# Designing a nanobody against a GNAT family N-acetyltransferase

The target is a GNAT family N-acetyltransferase from Clostridium perfringens: ETVSKEYKDSVLELSERDFNPLKIIFFKEKDKIIGFATYIIYIDESGKSIILEYCINKEFRNKGLGKIAYSKLQEKMIKEGAKTIELTPTNKRNELFWKYNGFSNTRIFLQDGRTLLIKKLR

The starting nanobody, numbered sequentially along its chain, is: DVQLQASGGGSVQAGGSLRLSCVASQNISRFNDVGWYRQVPGSQRERVALIAYPLTITAGSVEGRFTISRDNAKNSIYLQMNNLKPEDSAVYYCRAYSKRAYWGQGTQVTVSS

A model of the two together, with the target as the first chain:
Amino acid sequence: ETVSKEYKDSVLELSERDFNPLKIIFFKEKDKIIGFATYIIYIDESGKSIILEYCINKEFRNKGLGKIAYSKLQEKMIKEGAKTIELTPTNKRNELFWKYNGFSNTRIFLQDGRTLLIKKLR
Amino acid sequence: DVQLQASGGGSVQAGGSLRLSCVASQNISRFNDVGWYRQVPGSQRERVALIAYPLTITAGSVEGRFTISRDNAKNSIYLQMNNLKPEDSAVYYCRAYSKRAYWGQGTQVTVSS
């Protein structure tokens, strides 16, 4: 057991909040879950948003599914009011993935020194 | 309802430091998002720092001079402000989310040259 009950309760409360709710989505192919994402859109901050988690299951990686899944996520976020997306890559390979999807460096570092990437949506 | 009480502002010379505090009336461990914002008269409120687990983000305008932290045991959110510049003068507001967003009343920071 590695996930606390407090964490699960917090995710549920955030997903049910009326204002800038935490969104959890699952990516599927032929009724199989191939990955998931979590994100928040801050409507009252001009549509700034953050992708908090983005994960494609290991067995489905390197088959182009990550780019397709991101494209669908981006379309959904645009319809929900997102104007920009911020995130931090987990490693160099992940960073290349995001840059191929149109994300750019911000010259801003997180407090822990990790790079923040941004994409302006249209 | 959640009440946020911001404090720690004041006047300081350029180059100085201040530590802002924000005490919540309820346990803040349930808030995924906590942050600090600032506003000068005539401008929109600007996000200065945000904790949205697992990310902690600060605005590019503060160029790494500010550090946000939270202490769930003390129901407190902090903003450590170093190497302050006159353009950092503003009213600073803390913010936290539960079922809705809550704002502190603000604390004035004035940086003189």
């Amino acid at each position: 057991e590695t996930v606390s009950k407090e964490y699960k309760d917090s995710v549920l409360e955030l997903s049910e909040r009326d204002f800038n709710p935490l969104k959890i989505i699952f990516f599927k192919e032929k009724d199989k879950i191939i990955g998931f994402a979590t994100y928040i859109i801050y409507i009252d901050e001009s549509g700034k948003s953050i992708i908090l988690e983005y994960c494609i299951n290991k067995e489905f990686r390197n088959k182009g599914l990550g780019k397709i899944a991101y494209s669908k996520l981006q379309e959904k976020m645009i319809k929900e009011g997102a104007k920009t997306i911020e995130l931090t890559p987990t490693n160099k390979r992940n960073e290349l993935f995001w840059k191929y999807n149109g994300f750019s460096n911000t010259r801003i570092f997180l407090q822990d020194g990790r790079t923040l990437l941004i994409k302006k949506l249209r | 309802d959640v009440q946020l009480q911001a404090s720690g502002g004041g006047s300081v010379q350029a180059g100085g430091s201040l530590r802002l505090s924000c005490v919540a009336s309820q346990n803040i461990s349930r808030f995924n998002d906590v942050g600090w914002y600032r506003q000068v008269p005539g401008s929109q409120r600007e996000r200065v720092a945000l904790i949205a687990y697992p990310l902690t983000i600060t605005a590019g305008s503060v160029e790494g001079r500010f550090t946000i932290s939270r202490d769930n045991a003390k129901n407190s959110i902090y903003l450590q402000m170093n190497n302050l510049k006159p353009e950092d003068s503003a009213v600073y507001y803390c913010r936290a989310y539960s079922k809705r967003a809550y704002w502190g009343q603000g604390t004035q920071v004035t940086v003189s040259s």

All structures and outcomes here are computational predictions about the interface, not measurements.

## Trial 1: Thr56Ile and Ser98Pro

What do Thr56Ile in CDR2 and Ser98Pro in CDR3 do to the starting design?

Result: The pair is predicted to be tolerated without benefit, so the start remains the incumbent. Ile56 still rests against target Gln111 and adds a backbone hydrogen bond to it. Pro98 only grazes the target, while binder Pro54 and Tyr97 lose some packing.

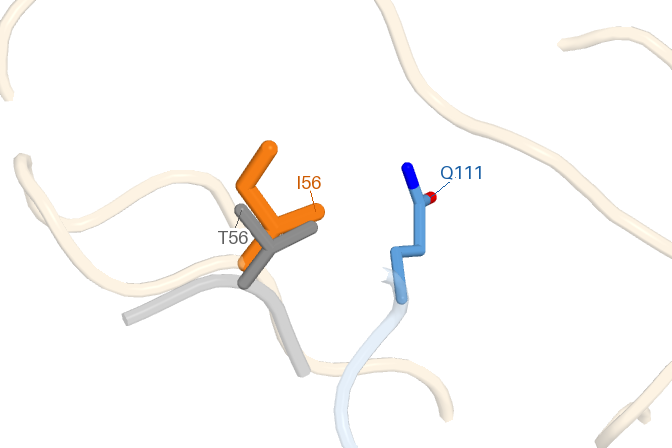
Thr56Ile beside target Gln111, with the old side chain gray, the new one orange and the target blue. The close-ups each come from a single predicted structure, whose polar contacts are dashed; the discussion ignores those that don't recur across predictions.

## Trial 2: Tyr97Asn

How does Tyr97Asn, a smaller polar side chain in CDR3, fare?

Result: It comes out ahead in the prediction and becomes the incumbent. Tyr97 lies against target Asn20 and Tyr42. Asn97 stays against Asn20 and hydrogen-bonds to its backbone, while binder Arg95 takes up packing against Tyr42. A short amide seems well suited to this target loop.

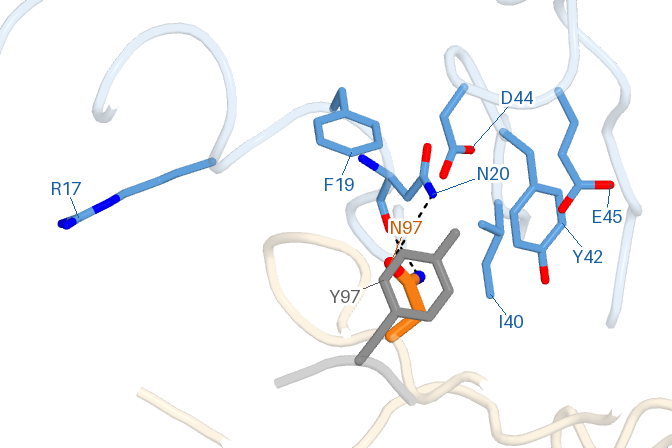
Tyr97Asn with target Asn20 and Tyr42.

## Trial 3: Tyr53Asn and Leu55Tyr

What happens when CDR2 takes Tyr53Asn and Leu55Tyr?

Result: The calculation disfavors the pair, and it is dropped. Position 53 hardly reaches target Leu52 either way. Tyr55 keeps leucine's contact with that residue and extends to target Ile50, Thr88 and Leu110, so the contacts do not explain the decline.

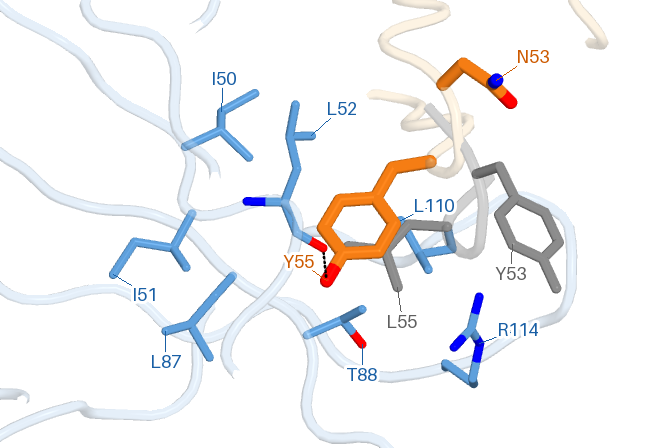
Tyr53Asn and Leu55Tyr with target Ile50, Leu52, Thr88 and Leu110.

## Trial 4: Leu55Met and Arg95Val

How do Leu55Met in CDR2 and Arg95Val in CDR3 compare with the incumbent?

Result: They fall far behind in the prediction and are discarded, with no reliable binding geometry. Valine cannot reproduce Arg95's salt bridges to target Asp44 and Glu45. That is a plausible cause, though the methionine may contribute.

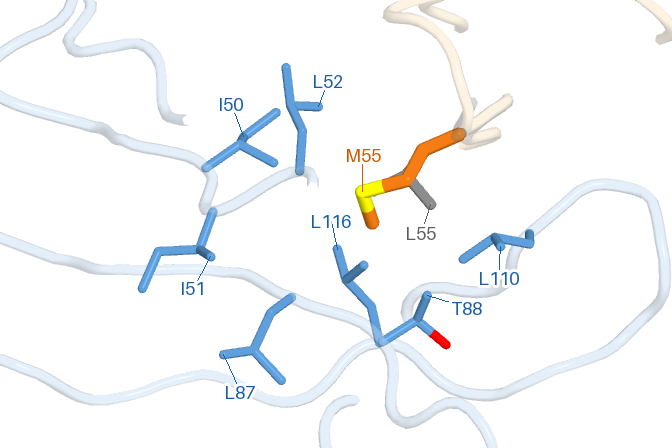
Leu55Met with target Ile50, Leu52 and Leu110.

## Trial 5: Asp33Ala

What follows from trimming a CDR1 side chain with Asp33Ala?

Result: The replacement is predicted to be severely damaging, and the incumbent stays. Asp33 packs against and hydrogen-bonds to target Tyr42. With alanine the nanobody cannot be placed confidently, suggesting that the carboxylate helps anchor it.

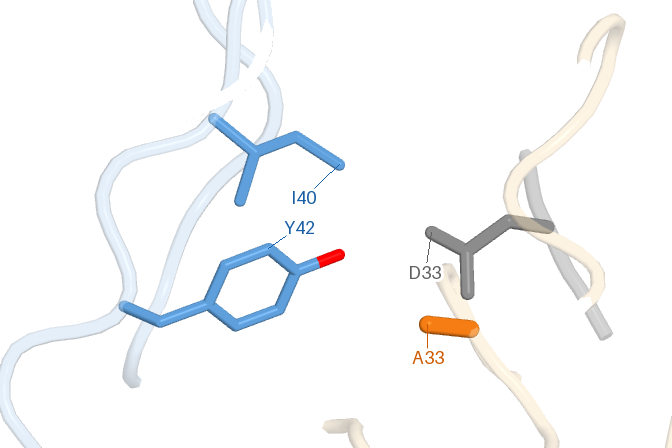
Asp33Ala with target Ile40 and Tyr42.

## Trial 6: Arg95Tyr and Arg100Tyr

What if CDR3 trades charges for rings through Arg95Tyr and Arg100Tyr?

Result: The variant greatly underperforms in silico and is set aside, its placement uncertain. Arg100 only brushes target Asp18 and Phe19, whereas Arg95 pairs with target Asp44 and Glu45. Losing that pairing is the likelier cause, but the effects are not separated.

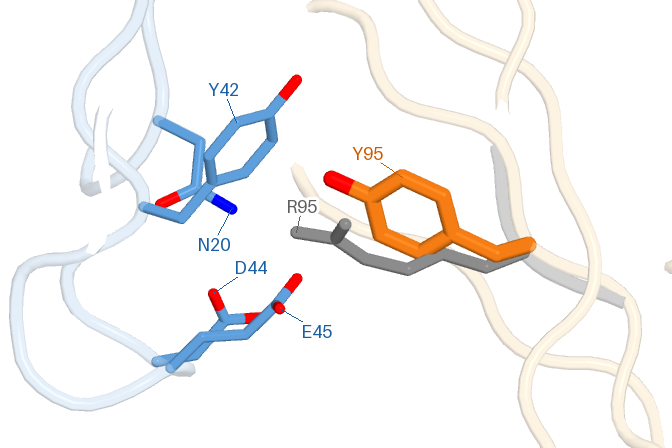
Arg95Tyr laid onto the earlier design's pose, with target Tyr42, Asp44 and Glu45.

## Trial 7: Asn97Ile and Arg100Leu

How does CDR3 respond to the hydrophobic replacements Asn97Ile and Arg100Leu?

Result: The calculation strongly disfavors them, and neither is kept. Isoleucine's side chain cannot make Asn97's hydrogen bond to the backbone of target Asn20, and it only skims the surface. Position 100 stays peripheral, so the lost bond may matter more.

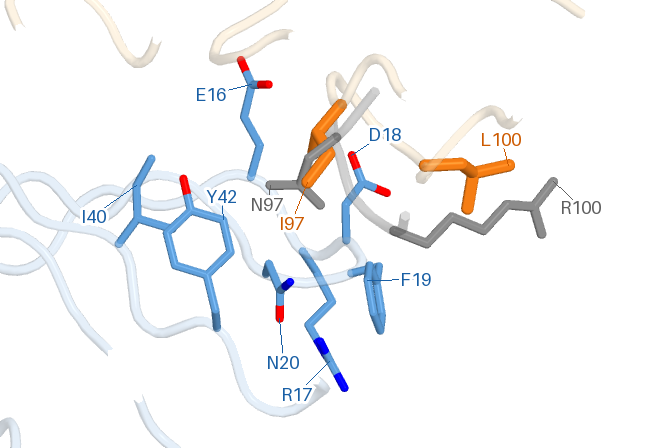
Asn97Ile and Arg100Leu with target Asp18, Phe19 and Asn20.

## Trial 8: Ile57Asn

What does the polar replacement Ile57Asn do in CDR2?

Result: It comes out behind in the prediction and is dropped. Ile57 sits against target Leu110 and Leu116, whereas asparagine retains only Leu110. The nanobody shifts, and its Thr56 loses a backbone hydrogen bond to target Gln111. These leucines apparently prefer a hydrophobic partner.

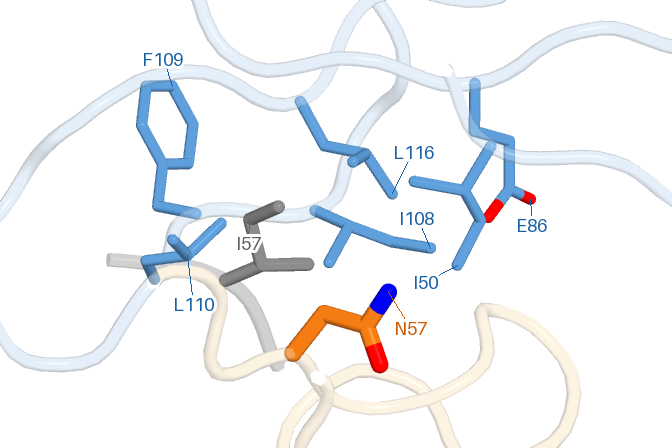
Ile57Asn with target Leu110 and Leu116.

## Trial 9: Thr58Ile and Ala101Lys

Where do Thr58Ile in CDR2 and Ala101Lys in CDR3 leave the design?

Result: It comes out about level in the prediction, so the incumbent stays. Ile58 keeps the backbone hydrogen bond to target Phe109 and adds packing there, while Lys101 finds no stable partner. As the nanobody shifts, its Asn32 gains hydrogen bonds and its Asp33 loses hold of target Tyr42, changes that may cancel.

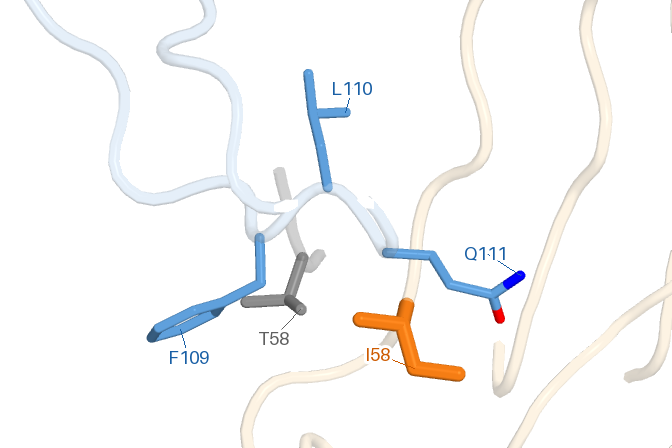
Thr58Ile with target Phe109, Leu110 and Gln111.

## Trial 10: Leu55Tyr and Thr58Ser

What happens when Leu55Tyr is paired with Thr58Ser in CDR2?

Result: The pair underperforms in silico by a wide margin and is discarded. Ser58 preserves the backbone bond to target Phe109. Tyr55 packs more widely than leucine and hydrogen-bonds to the backbones of target Leu52 and Thr88. These contacts leave the loss unexplained.

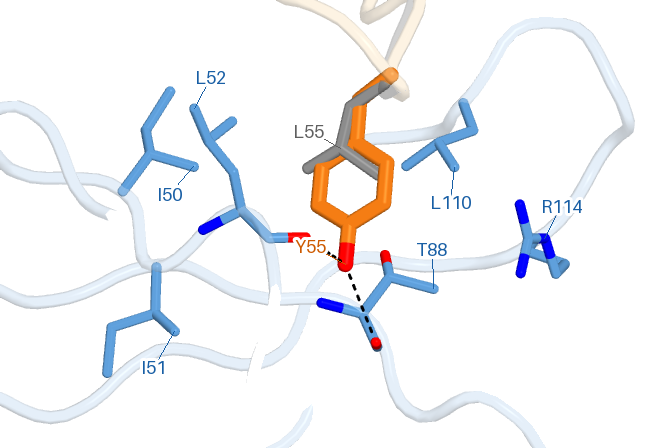
Leu55Tyr with target Ile50, Leu52, Thr88 and Leu110.

## Trial 11: Tyr53Phe and Ile57Lys

How does CDR2 fare with Tyr53Phe and Ile57Lys?

Result: The combination is predicted to be highly damaging and is not kept. No dependable complex emerges. Tyr53 has little contact to lose, so the likelier problem is lysine's charge where Ile57 meets target Leu110 and Leu116.

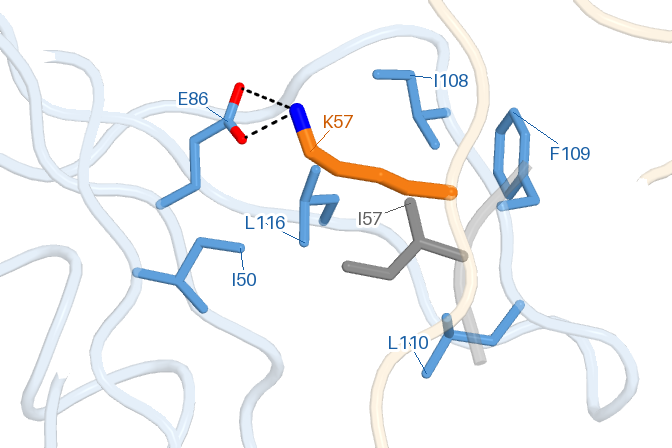
Ile57Lys with target Leu110 and Leu116.

## Trial 12: Thr58Tyr and Ala101Leu

What comes of adding bulk with Thr58Tyr in CDR2 and Ala101Leu in CDR3?

Result: The calculation favors the pair, and both enter the incumbent. Tyr58 keeps the backbone bond to target Phe109 and leans on Gln111. Leu101 packs against target Phe19 and Asp44, which alanine scarcely reaches, and binder Arg47 gains a salt bridge to target Glu45. Fuller packing probably helps, though neither replacement can be credited alone.

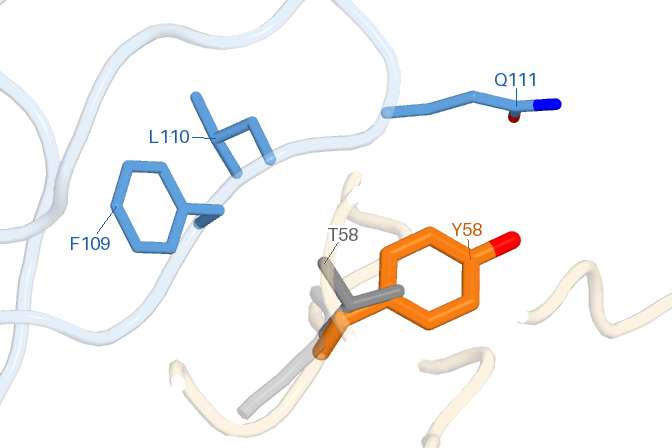
Thr58Tyr with target Phe109 and Gln111.

## Trial 13: Asp33Val

How does a branched hydrophobic residue, Asp33Val, fare in CDR1?

Result: It lands far behind in the prediction and is dropped, with no trustworthy placement. Valine is closer to aspartate in size than alanine is, yet its side chain also cannot hydrogen-bond to target Tyr42. Polarity appears to matter here.

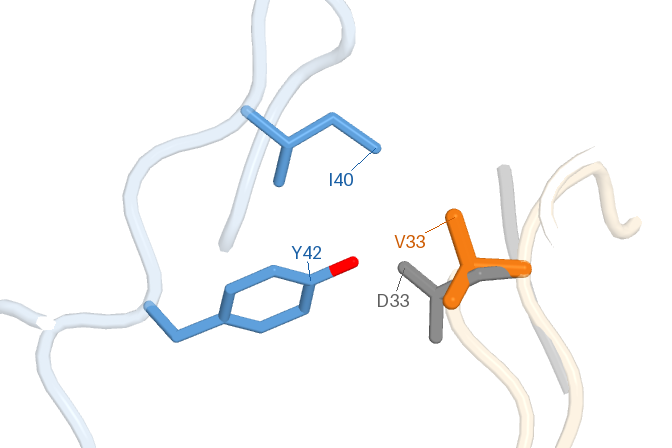
Asp33Val laid onto the earlier design's pose, with target Ile40 and Tyr42.

## Trial 14: Arg95Asn

What does Arg95Asn do on its own in CDR3?

Result: It is strongly disfavored by the calculation, so arginine stays. The short, neutral amide loses both the packing against target Tyr42 and the salt bridges to Asp44 and Glu45. This acidic loop seems to call for reach and positive charge.

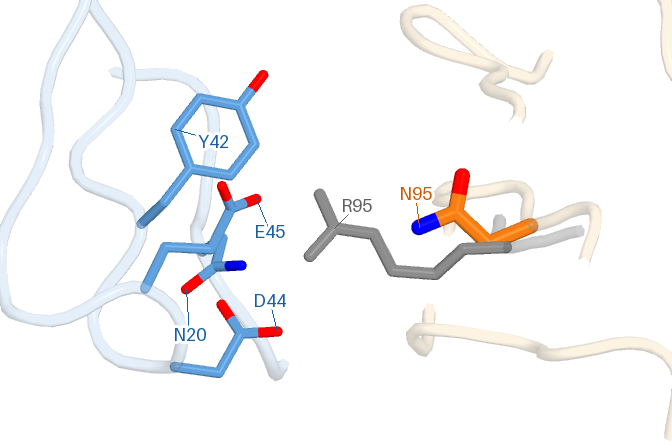
Arg95Asn with target Tyr42, Asp44 and Glu45.

## Trial 15: Leu55Phe and Asn97Ser

What about Leu55Phe in CDR2 with Asn97Ser in CDR3?

Result: The variant underperforms sharply in silico and is set aside, its docking unresolved. Phenylalanine may fit poorly where Leu55 meets target Leu52, Thr88 and Leu110, or serine may fall short of target Asn20's backbone.

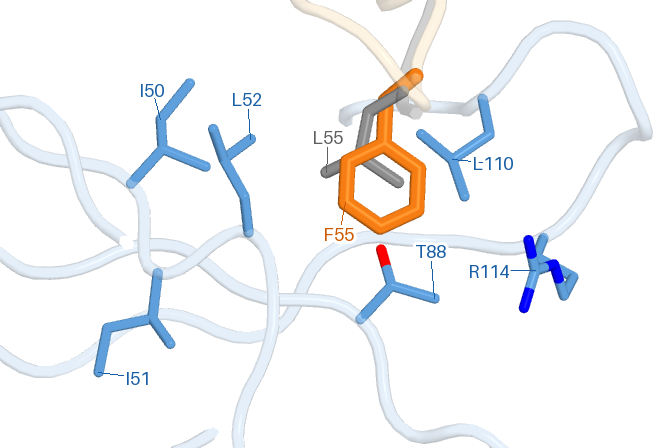
Leu55Phe with target Leu52, Thr88 and Leu110.

## Trial 16: Ala52Leu and Arg100Lys

How do Ala52Leu in CDR2 and Arg100Lys in CDR3 affect the design?

Result: They are predicted to be highly advantageous and join the incumbent. Binder Ala52 makes only glancing contact, but leucine reaches target Ile40, Ile50 and Leu52, a hydrophobic patch on the strands. Lys100 merely brushes target Asp18. Binder Arg30 gains a salt bridge to target Asp9, and binder Asn32 a hydrogen bond to target Glu13. Filling the patch is the likeliest explanation, although the leucine is not tested alone.

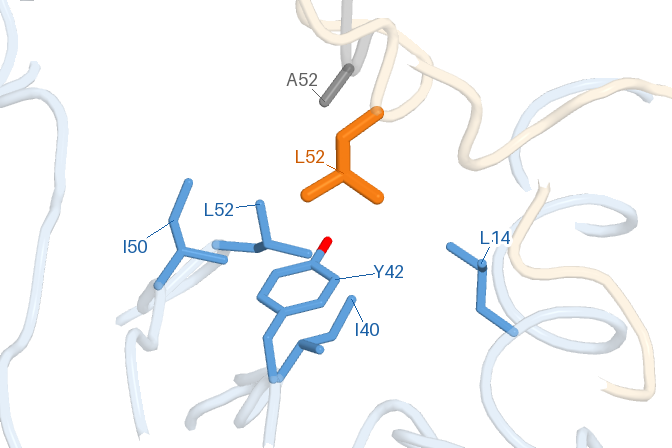
Ala52Leu with target Ile40, Ile50 and Leu52.

## Trial 17: Leu101Tyr

What does an aromatic ring, through Leu101Tyr, do in CDR3?

Result: The calculation disfavors it, and leucine stays. Tyrosine retains packing against target Phe19 and Asp44 and adds hydrogen bonds to Asn20 and Asp44. However, binder Asn97 loses its hydrogen bonds to target Phe19 and Asn20, and binder Lys99 its packing against target Asp18. The ring seems to gain at its neighbors' expense.

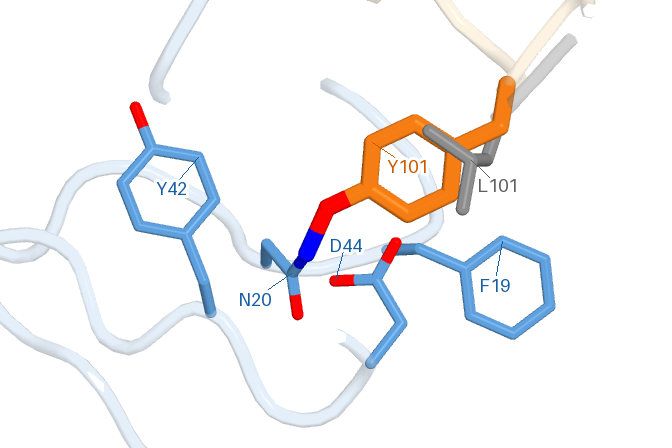
Leu101Tyr with target Phe19, Asn20 and Asp44.

## Trial 18: Ala59Leu and Leu101Asn

What follows from Ala59Leu in CDR2 and Leu101Asn in CDR3?

Result: The pair comes out far behind in the prediction and is discarded. Position 59 remains at the fringe of target Arg107. Asn101 still touches target Phe19 and now hydrogen-bonds to Asp44, but binder Arg95 loses its salt bridge to that aspartate, perhaps through competition.

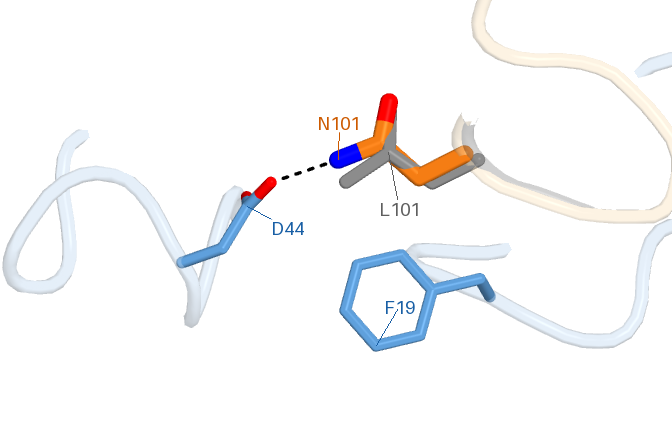
Leu101Asn with target Phe19 and Asp44.

## Trial 19: Leu52Phe and Tyr58Ser

How does CDR2 respond to Leu52Phe and Tyr58Ser?

Result: They are predicted to be very damaging, and the incumbent stands. Phe52 reaches target Leu14 but gives up Ile50. Ser58 loses the backbone bond to target Phe109, and binder Gly60 loses its own to target Arg107. Either altered packing or loosened backbone pairing could be responsible.

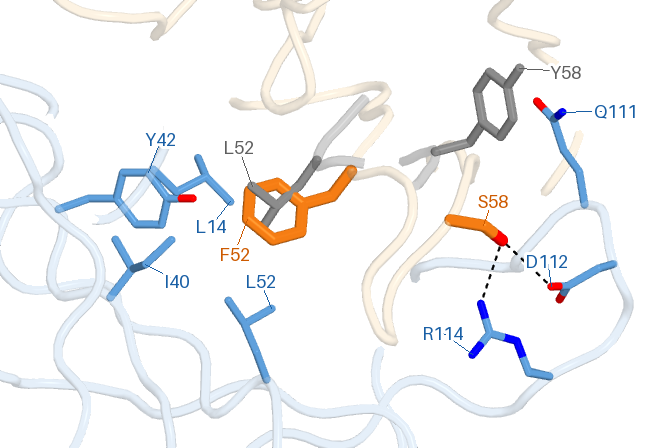
Leu52Phe and Tyr58Ser with target Leu14, Ile40, Leu52 and Gln111.

## The final design

The overall best is the design from trial 16, carrying Ala52Leu, Thr58Tyr, Tyr97Asn, Arg100Lys and Ala101Leu. It far outperforms the start in silico, with a confidently predicted interface.

Its sequence is: DVQLQASGGGSVQAGGSLRLSCVASQNISRFNDVGWYRQVPGSQRERVALILYPLTIYAGSVEGRFTISRDNAKNSIYLQMNNLKPEDSAVYYCRANSKKLYWGQGTQVTVSS

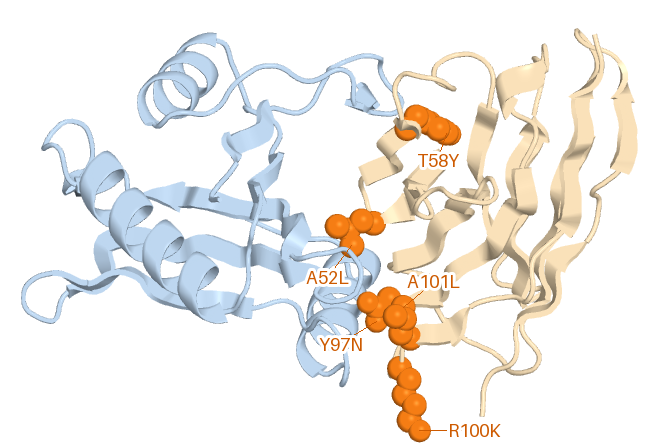
The final complex, with the target pale blue, the binder pale orange and side chains that differ from the start as orange spheres.

## What this target wants from a binder

The predictions favor keeping the binder's polar anchors: Arg95, long and positive, against target Asp44 and Glu45, and Asp33 against target Tyr42 and, in the final complex, Arg17. At binder position 97 they favor a small amide that hydrogen-bonds to the target loop around Asn20.

Elsewhere they favor medium-sized aliphatic side chains: binder Leu52 on target Ile40, Ile50 and Leu52, binder Ile57 on target Leu116, and binder Leu101 on target Phe19 and Asp44. Binder Leu55 is best retained, although it is only ever varied alongside another position. Binder position 58 pairs its backbone with target Phe109 and accommodates threonine, isoleucine or tyrosine, while both variants containing serine there fare poorly.

The predictions argue against neutralizing the charged anchors, placing polar or charged residues at binder position 57, and adding hydrogen bonds at position 101 that displace those of its neighbors. More contacts alone do not make a better predicted interface.